# Mutating a nanobody against a Nitrospina protein

The target was a thiamine-binding protein domain-containing protein from Nitrospina sp., possibly just one domain of it.

Target sequence: MYFKSLKRRNLLQYKVFIAVEFKGLGEEGLKEIAERLEEHGLEKIPTVSSAWEYACEAEDDTDAKDKAIQEVVNVVRTYPCEMGIVVQAGTSQILRRKKKFDP

Starting nanobody, numbered sequentially along the chain: QVQLVESGGGLVQAGDSLRLSCAASGRIFFLMQMAWFRQAPGKEREFVAAIRWFSESTYYADSVRGRFTISKDNAKNTVNLRMNSLKSEDTAIYYCAASNNVIELPQLTSPEDLYWGQGTQVTVSS

This is the structural model for those sequences.
């Protein structure tokens, strides 16, 4: 007999990186989604387009990814669109930098 | 707008195995997790096992851990519960449930935000 069980021992603070893009929405729809994502606790990462950060407590990185996806889906499911989404989670801060290269 | 249909219940003897299935249809693309609950006569409905829709991480009540296995078949949009080493205490109506939310299911006794199936009877005799 074989089984897999994920037992919660401790909740840790996770940072989830989210890259998301949409097809089938105009500028007004995209603006509405962005505002609602912020209302759901996502923070826009200003150094690149289409990137967001979500902080949550979770059992592990997989649990954190599921929680982040839930917040995005809760916003997007009311819009007629196609969504592509990428997530990655960790306990360290998401490195963000903006730099001009002037050769 | 999610419909759930359970199957696979029946009468078995202690020590036997049984496989329950739950077919999901409708607006299933918004589901975040599915679960099995059970209710014995005169008792409250209790959590058995859950699976997260996207990650497929699994969770089990202590009473079934090591004996039951929850799994998802993406091609058929079904969630299965393989129950091994059945005991008379496992006798209950088993309900499939689904949620649009990531919920801490082991702490829920009668969650209103779940979609529910009709239930399937599992009876384990000595």
């Amino acid at each position: 007999m074989y089984f897999k069980s994920l037992k919660r021992r401790n909740l840790l603070q996770y940072k989830v990186f989210i890259a998301v893009e949409f097809k089938g929405l105009g500028e007004e729809g995209l603006k509405e989604i962005a505002e609602r994502l912020e209302e759901h606790g996502l923070e826009k990462i200003p150094t690149v387009s289409s990137a967001w950060e979500y902080a949550c407590e979770a059992e592990d990185d997989t649990d954190a990814k599921d929680k982040a996806i839930q917040e995005v889906v809760n916003v997007v499911r009311t819009y007629p669109c196609e969504m592509g989404i990428v997530v990655q989670a960790g306990t360290s801060q998401i490195l963000r930098r903006k730099k001009k290269f002037d050769p | 707008q999610v419909q759930l249909v359970e199957s696979g219940g029946g009468l078995v003897q202690a020590g036997d195995s049984l496989r329950l299935s739950c077919a999901a249809s409708g607006r299933i693309f918004f589901l975040m997790q599915m679960a099995w609950f059970r209710q014995a006569p005169g008792k409250e409905r209790e959590f058995v096992a859950a699976i997260r829709w996207f990650s497929e991480s699994t969770y089990y009540a202590d009473s079934v851990r090591g004996r039951f296995t929850i799994s998802k078949d993406n091609a058929k949009n079904t969630v299965n519960l393989r129950m091994n080493s059945l005991k008379s205490e496992d006798t209950a109506i088993y309900y499939c449930a689904a949620s649009n939310n990531v919920i801490e299911l082991p702490q829920l006794t009668s969650p209103e935000d779940l979609y529910w199936g009709q239930g399937t009877q599992v009876t384990v005799s000595s």

None of these binders was made or tested, so every structure and binding effect here is a prediction.

1. S57R, V102L and L105R: predicted binding improved over the starting nanobody. In CDR2, S57 had only grazed the target's T62, whereas the long, positive arginine formed salt bridges with the acidic loop residues E59 and D60, a plausible source of the gain. In CDR3, L102 kept valine's packing against target D66, K67 and Q70 and its backbone hydrogen bond to Q70. Position 105 went from no lasting contact to a like-charge encounter with target R9. The pose also shifted, bringing binder F30 onto V73 and binder E104 into a salt bridge with R9. All three mutations were kept.

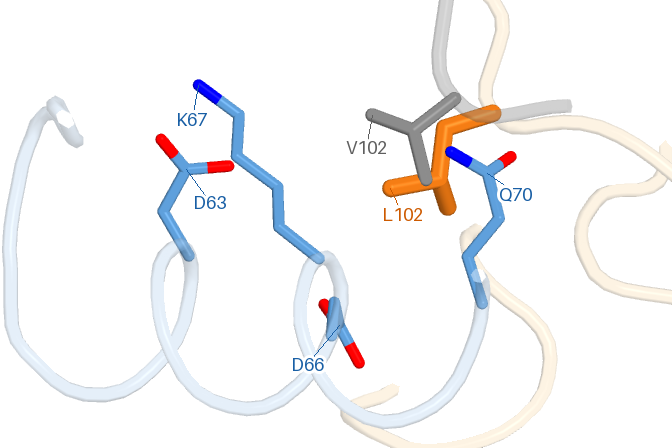
V102L beside target D63, D66, K67 and Q70, with the old side chain in gray, the new one in orange and target residues in blue. Throughout, dashed lines are the polar contacts of just the one model drawn; only those that persist from model to model count as bonds in the text.

2. For F30Y, F54S and R57Q, the model gave severely impaired binding, and it could not place the nanobody with confidence. Previously, F30 in CDR1 had rested on target V73 and R77, F54 in CDR2 on I69, and R57 had paired with E59 and D60. Removing a ring and a charge together may have cost too much, but there were no reliable new contacts to check. Design 1 remained the best so far.

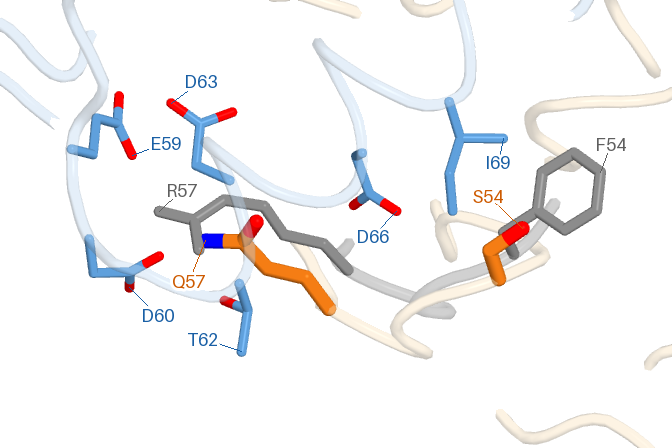
R57Q and F54S, with target E59, D60, T62, D63, D66 and I69.

3. There was reason to expect that F54Y and N100R made binding stronger. Tyrosine preserved the aromatic packing on target I69. In CDR3, N100 had only brushed target Q70, N74 and R77, and the new arginine put a positive charge close to R77, which is normally unfavorable. Binder F30 also lost its contact with V73. The contacts did not explain the gain, but both mutations were carried forward.

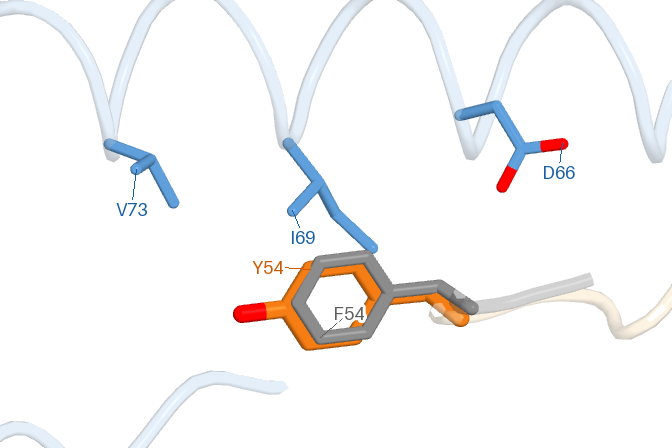
F54Y, with target D66, I69 and V73.

4. With F29Y, Y54A and L102V, the modelled interaction lost strength against the best design so far. In CDR1, position 29 went from skimming target V73 to packing on R77, and binder M32 and E104 gained packing on V73 and K67. Alanine still reached I69, though with much less surface to offer than a ring, and V102 lost leucine's contact with K67. The smaller side chains may have outweighed the additions, and the design was dropped.

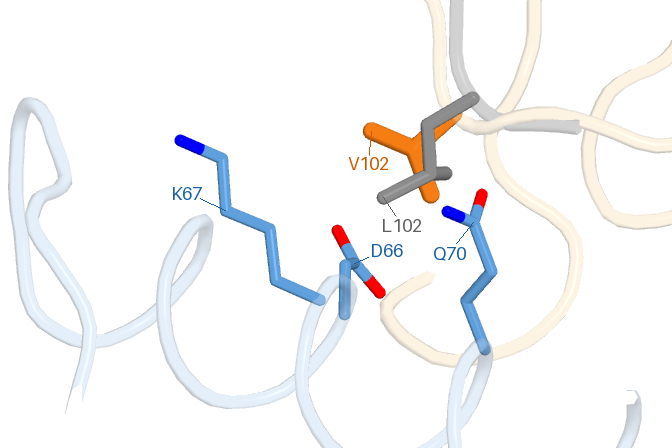
L102V, with target D66, K67 and Q70.

5. The F30I, Q33A and R100Y variant was predicted to engage the target more strongly than the best design so far. Y100 replaced the like-charge pairing with packing on target R77 and made a backbone hydrogen bond to Q70. Aromatic rings are good partners for arginine, so this probably helped. I30 packed on R77 as phenylalanine had, and position 33 made no lasting contact either way. Elsewhere, binder R27 in CDR1 gained hydrogen bonds to the backbone of target R77, Y79 and C81, while binder E104 lost a salt bridge with K67. This became the best design so far.

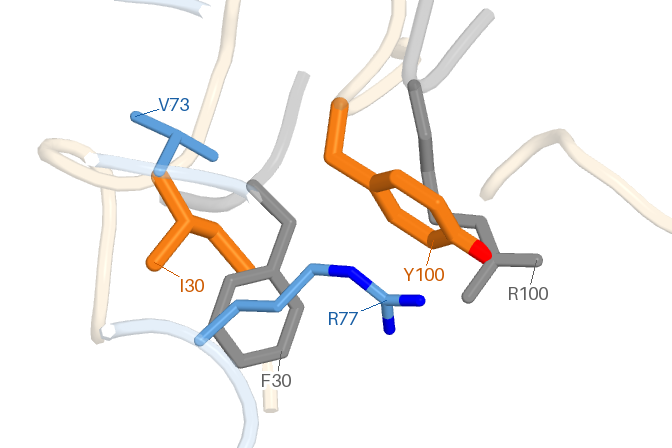
R100Y and F30I, with target V73 and R77.

6. Y54F, L102V and P106D: computed binding fell far below the best design so far. The local changes were modest. F54 still packed on target I69, V102 traded packing on K67 for Q70, and D106 in CDR3 grazed L6 where proline had made no lasting contact. Binder E104 regained its salt bridge with K67. CDR1 loosened, however, as R27 let go of target Y79 and C81 and F29 came off E82. That may explain why the design lost out.

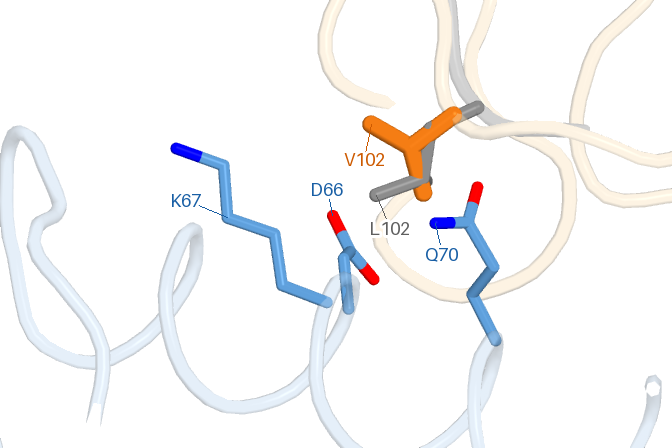
L102V, with target D66, K67 and Q70.

7. For F29Y, Y54I and L102Q, the model predicted greatly impaired binding and found no trustworthy pose. In the best design so far, F29 lay against target V76, E82 and M83, Y54 against I69, and L102 against D66 and K67. Added polarity at 29 and 102 and the lost ring at 54 could each have disturbed that packing. None of these mutations was kept.

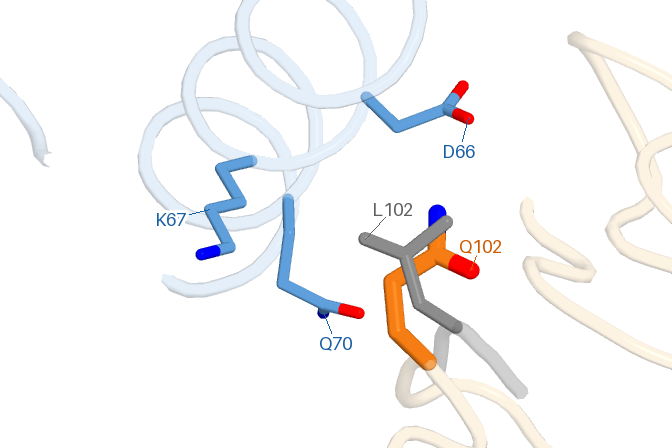
L102Q, with target D66, K67 and Q70.

8. There was reason to expect that N101T, P106D and D113F, all in CDR3, strengthened binding. N101 had lightly touched target Q70 and N74, and threonine brushed only Q70. Positions 106 and 113 had no stable target contact before or after. An effect on the loop's shape was possible, but the contacts offered no explanation. All three were carried forward, including P106D, which had also been part of the much weaker design 6.

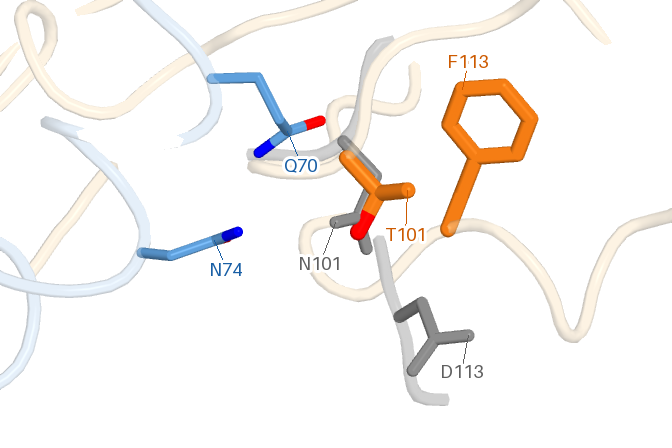
N101T and D113F, with target Q70 and N74.

9. With Y54V, R57A and T101K, the predicted interaction lost a great deal of strength against the best design so far. Alanine could not replace R57's salt bridges with target E59 and D60 or its hydrogen bond to T62, a likely part of the loss. V54 still packed on I69, and K101 only grazed Q70, like threonine. Binder R27 also lost C81, and binder F29 lost E82. Design 8 stayed in place.

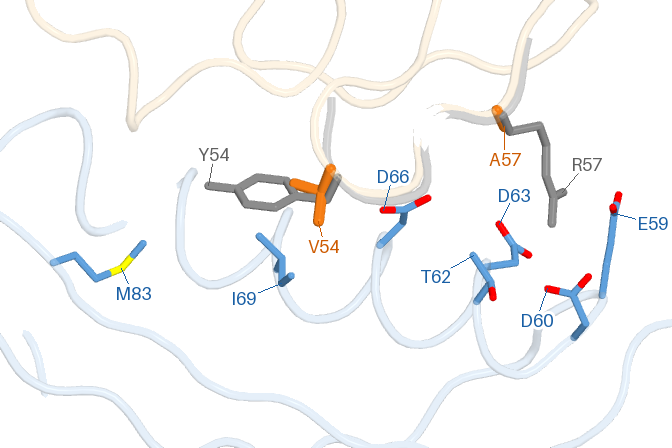
R57A and Y54V, with target E59, D60, T62, D63, D66, I69 and M83.

10. The F29Y, R57H and Y100D variant engaged the target less strongly in the model than the best design so far. Y29 hydrogen-bonded to the backbone of target C81 as binder R27 lost that bond, and it kept packing on E82 and M83 but not V76. D100 formed a salt bridge with R77 while preserving the packing there and the backbone bond to Q70. Histidine, shorter than arginine and mostly neutral, lost the contacts with E59, D60 and T62. The new salt bridge may have softened that loss, but the design was set aside.

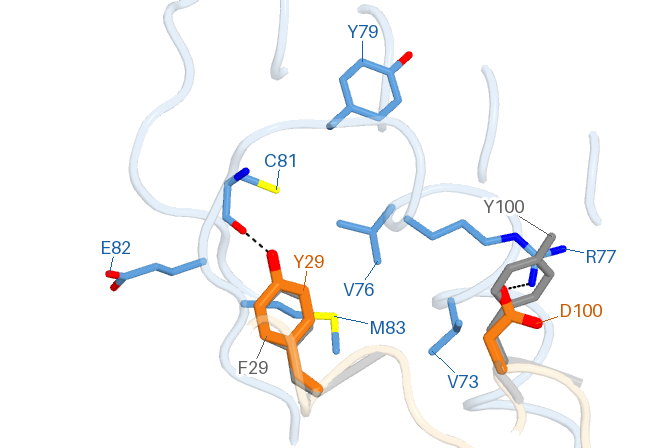
F29Y and Y100D, with target V73, V76, R77, Y79, C81, E82 and M83.

11. R57H and L102N: predicted binding deteriorated sharply versus the best design so far. H57 again failed to hold the target's acidic loop. N102 kept the backbone hydrogen bond to Q70, which needs no particular side chain, but lost the packing on D66 and K67. Even charged residues have nonpolar carbons along their side chains, and leucine presumably covered these better than asparagine did. Neither mutation was kept.

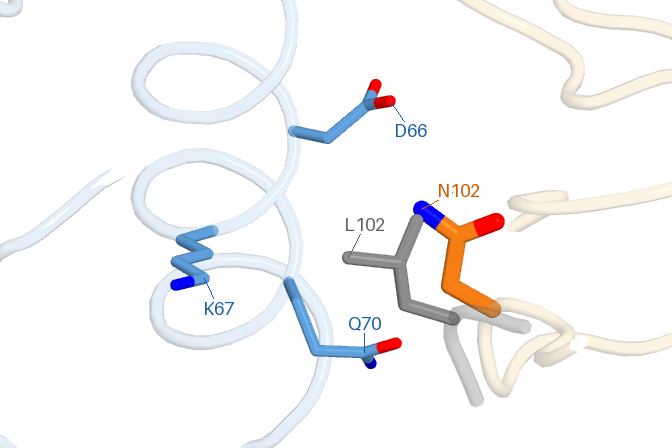
L102N, with target D66, K67 and Q70.

12. For Y54S and S55L, both in CDR2, the model gave heavily impaired binding. Serine at 54 only skimmed target D66 and I69, giving up tyrosine's packing. S55 had hydrogen-bonded to D66 through both its backbone and its hydroxyl, and leucine replaced those bonds with packing on T62, K65 and D66. Crowding a carboxylate while removing its hydrogen-bond partners was probably a poor trade, and the design was discarded.

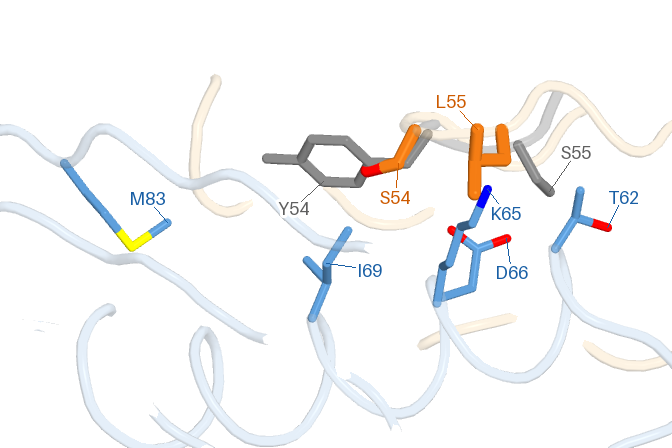
S55L and Y54S, with target T62, K65, D66, I69 and M83.

13. There was reason to expect that Y54R, Y100L and E104D made binding much weaker. R54 still lay on target I69, but L100 only brushed Q70, N74 and R77, losing tyrosine's packing and hydrogen bond with R77 and the backbone bond to Q70. The negative charge at 104 moved from beside target D63 to beside E59. Binder R105 gained a salt bridge with E59, which apparently could not offset those losses and a looser CDR1, where R27 released Y79 and C81 and F29 released E82. The best design so far was unchanged.

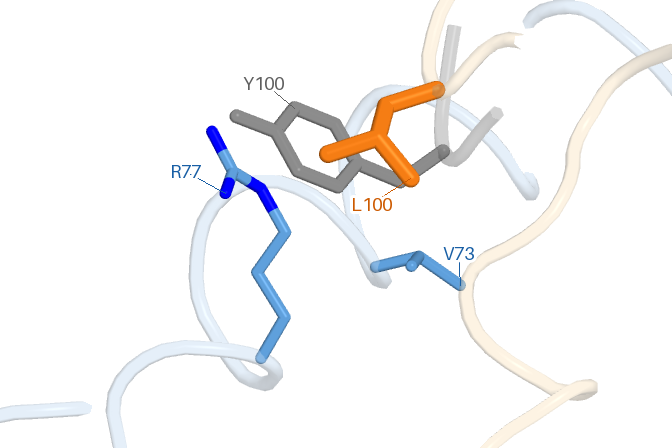
Y100L, with target V73 and R77.

14. With Y54W, S55Y and R57S, the computed interaction lost much of its strength against the best design so far. Tryptophan maintained the packing on target I69. Y55, like leucine before it, leaned on T62, K65 and D66 without serine's hydrogen bonds, and S57 lost hold of E59, D60 and T62. Extra bulk in CDR2 seemed a poor substitute for these polar contacts, so the mutations were dropped.

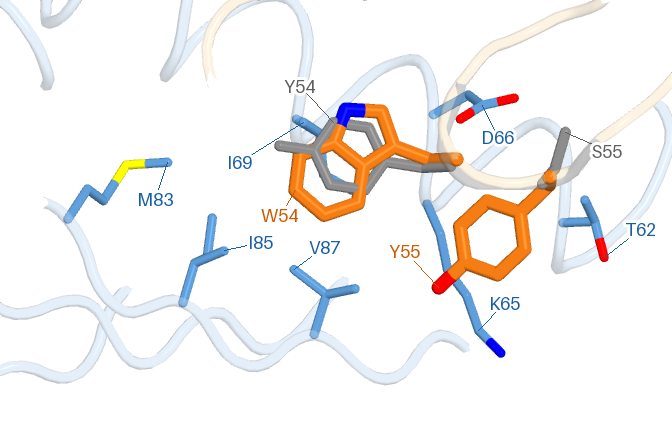
S55Y and Y54W, with target T62, K65, D66, I69, M83, I85 and V87.

15. The Y54I, Y100L and T101E variant was predicted to engage the target far less strongly than the best design so far. I54 stayed on target I69, and E101 made only glancing contact with Q70 and N74. L100 again gave up tyrosine's hold on Q70 and R77, while binder R27 lost Y79 and C81 and binder F29 lost E82. The repeated pattern suggested that Y100 helped seat CDR1. Binder E104 gained a salt bridge with K67, but the design was not kept.

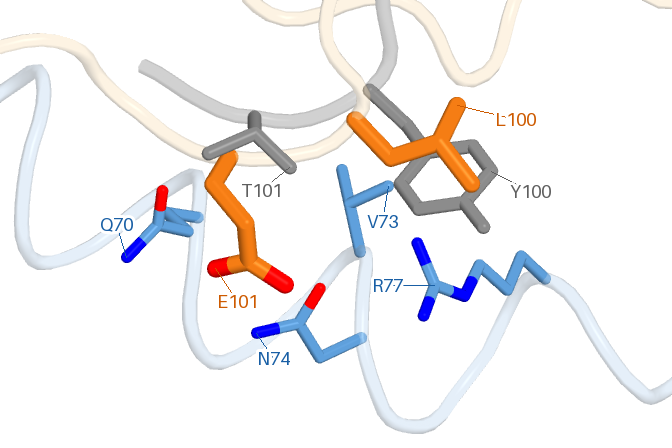
Y100L and T101E, with target Q70, V73, N74 and R77.

16. R27Y, S55Q and Y100S: modelled binding dropped steeply versus the best design so far. Arginine is well suited to donating hydrogen bonds to backbone carbonyls, and Y27 kept none of its bonds to target R77, Y79 and C81. Q55 packed on T62 and D66 in place of serine's hydrogen bonds, S100 only grazed Q70, N74 and R77, and binder F29 slipped off E82 and M83. With contacts lost in every CDR, no single mutation could be blamed, and all were discarded.

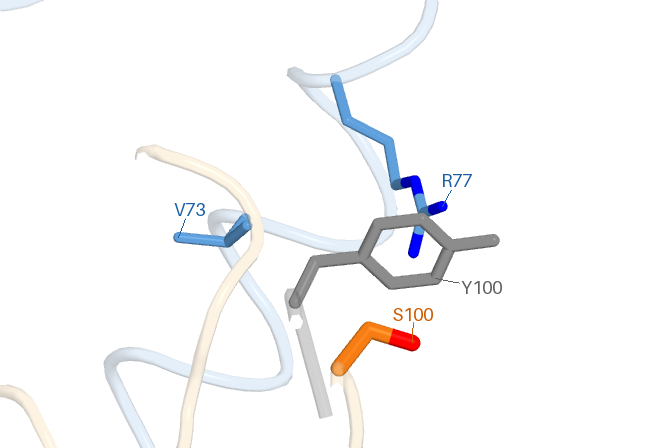
Y100S, with target V73 and R77.

17. For R57S, Y100L and L102I, the model predicted strongly impaired binding. I102 preserved leucine's contacts and added packing on target Q70, making it the least likely culprit. S57 merely brushed T62 and D66 instead of pairing with the acidic loop, and L100 again lost its grip on Q70 and R77. Binder R27 lost Y79 and C81, and binder F29 lost E82. Binder R52 gained packing on D66, and binder E104 paired with K67 but also approached the like-charged E59. These mutations were dropped too.

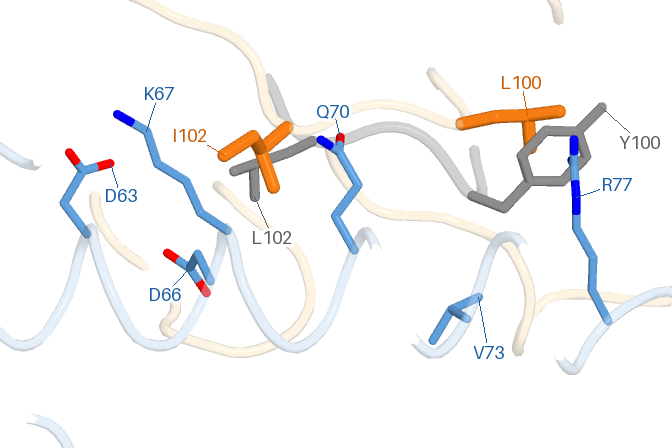
L102I and Y100L, with target D63, D66, K67, Q70, V73 and R77.

The best design overall was design 8, which combined the mutations kept from designs 1, 3, 5 and 8. Its interface was modelled with confidence, and its predicted binding was far better than that of the starting nanobody.

Final sequence: QVQLVESGGGLVQAGDSLRLSCAASGRIFILMAMAWFRQAPGKEREFVAAIRWYSERTYYADSVRGRFTISKDNAKNTVNLRMNSLKSEDTAIYYCAASYTLIERDQLTSPEFLYWGQGTQVTVSS

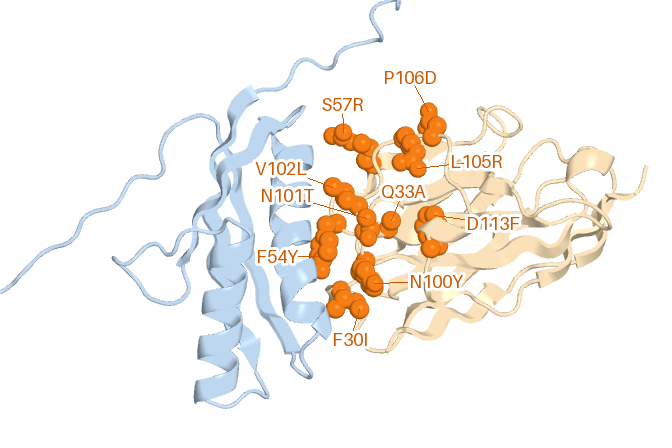
The whole final complex, with the target in pale blue, the binder in pale orange and the side chains that differ from the start as orange spheres.

The predictions favored a binder that covered the target's helix from T62 to R77 and held on at both ends. Because mutations always came in groups, the preference at any one position is an inference. At the acidic end, the favored residues were long, positive ones, with binder R57 pairing with E59 and D60 and binder R52 with D63 and D66. A small hydrogen-bonding serine at 55 also suited D66.

Along the helix, the predictions favored packing, with binder Y54 on I69, M32 on I69, Q70 and V73, and a nonpolar L102 on D66 and K67. At the far end, target R77 was met by binder I30 and Y100, the tyrosine both packing and hydrogen-bonding. Binder R27 held the backbone of R77, Y79 and C81, and the ring of binder F29 covered V76, E82 and M83.

The changes to avoid, on these predictions, were removing the arginine at 57 or 27, enlarging S55, putting a polar side chain at 102, or replacing Y100 with leucine or serine. Every design that replaced Y54 or F29 also fared worse, though always with other mutations alongside. New salt bridges or packing contacts elsewhere did not rescue the designs that gave up these anchors.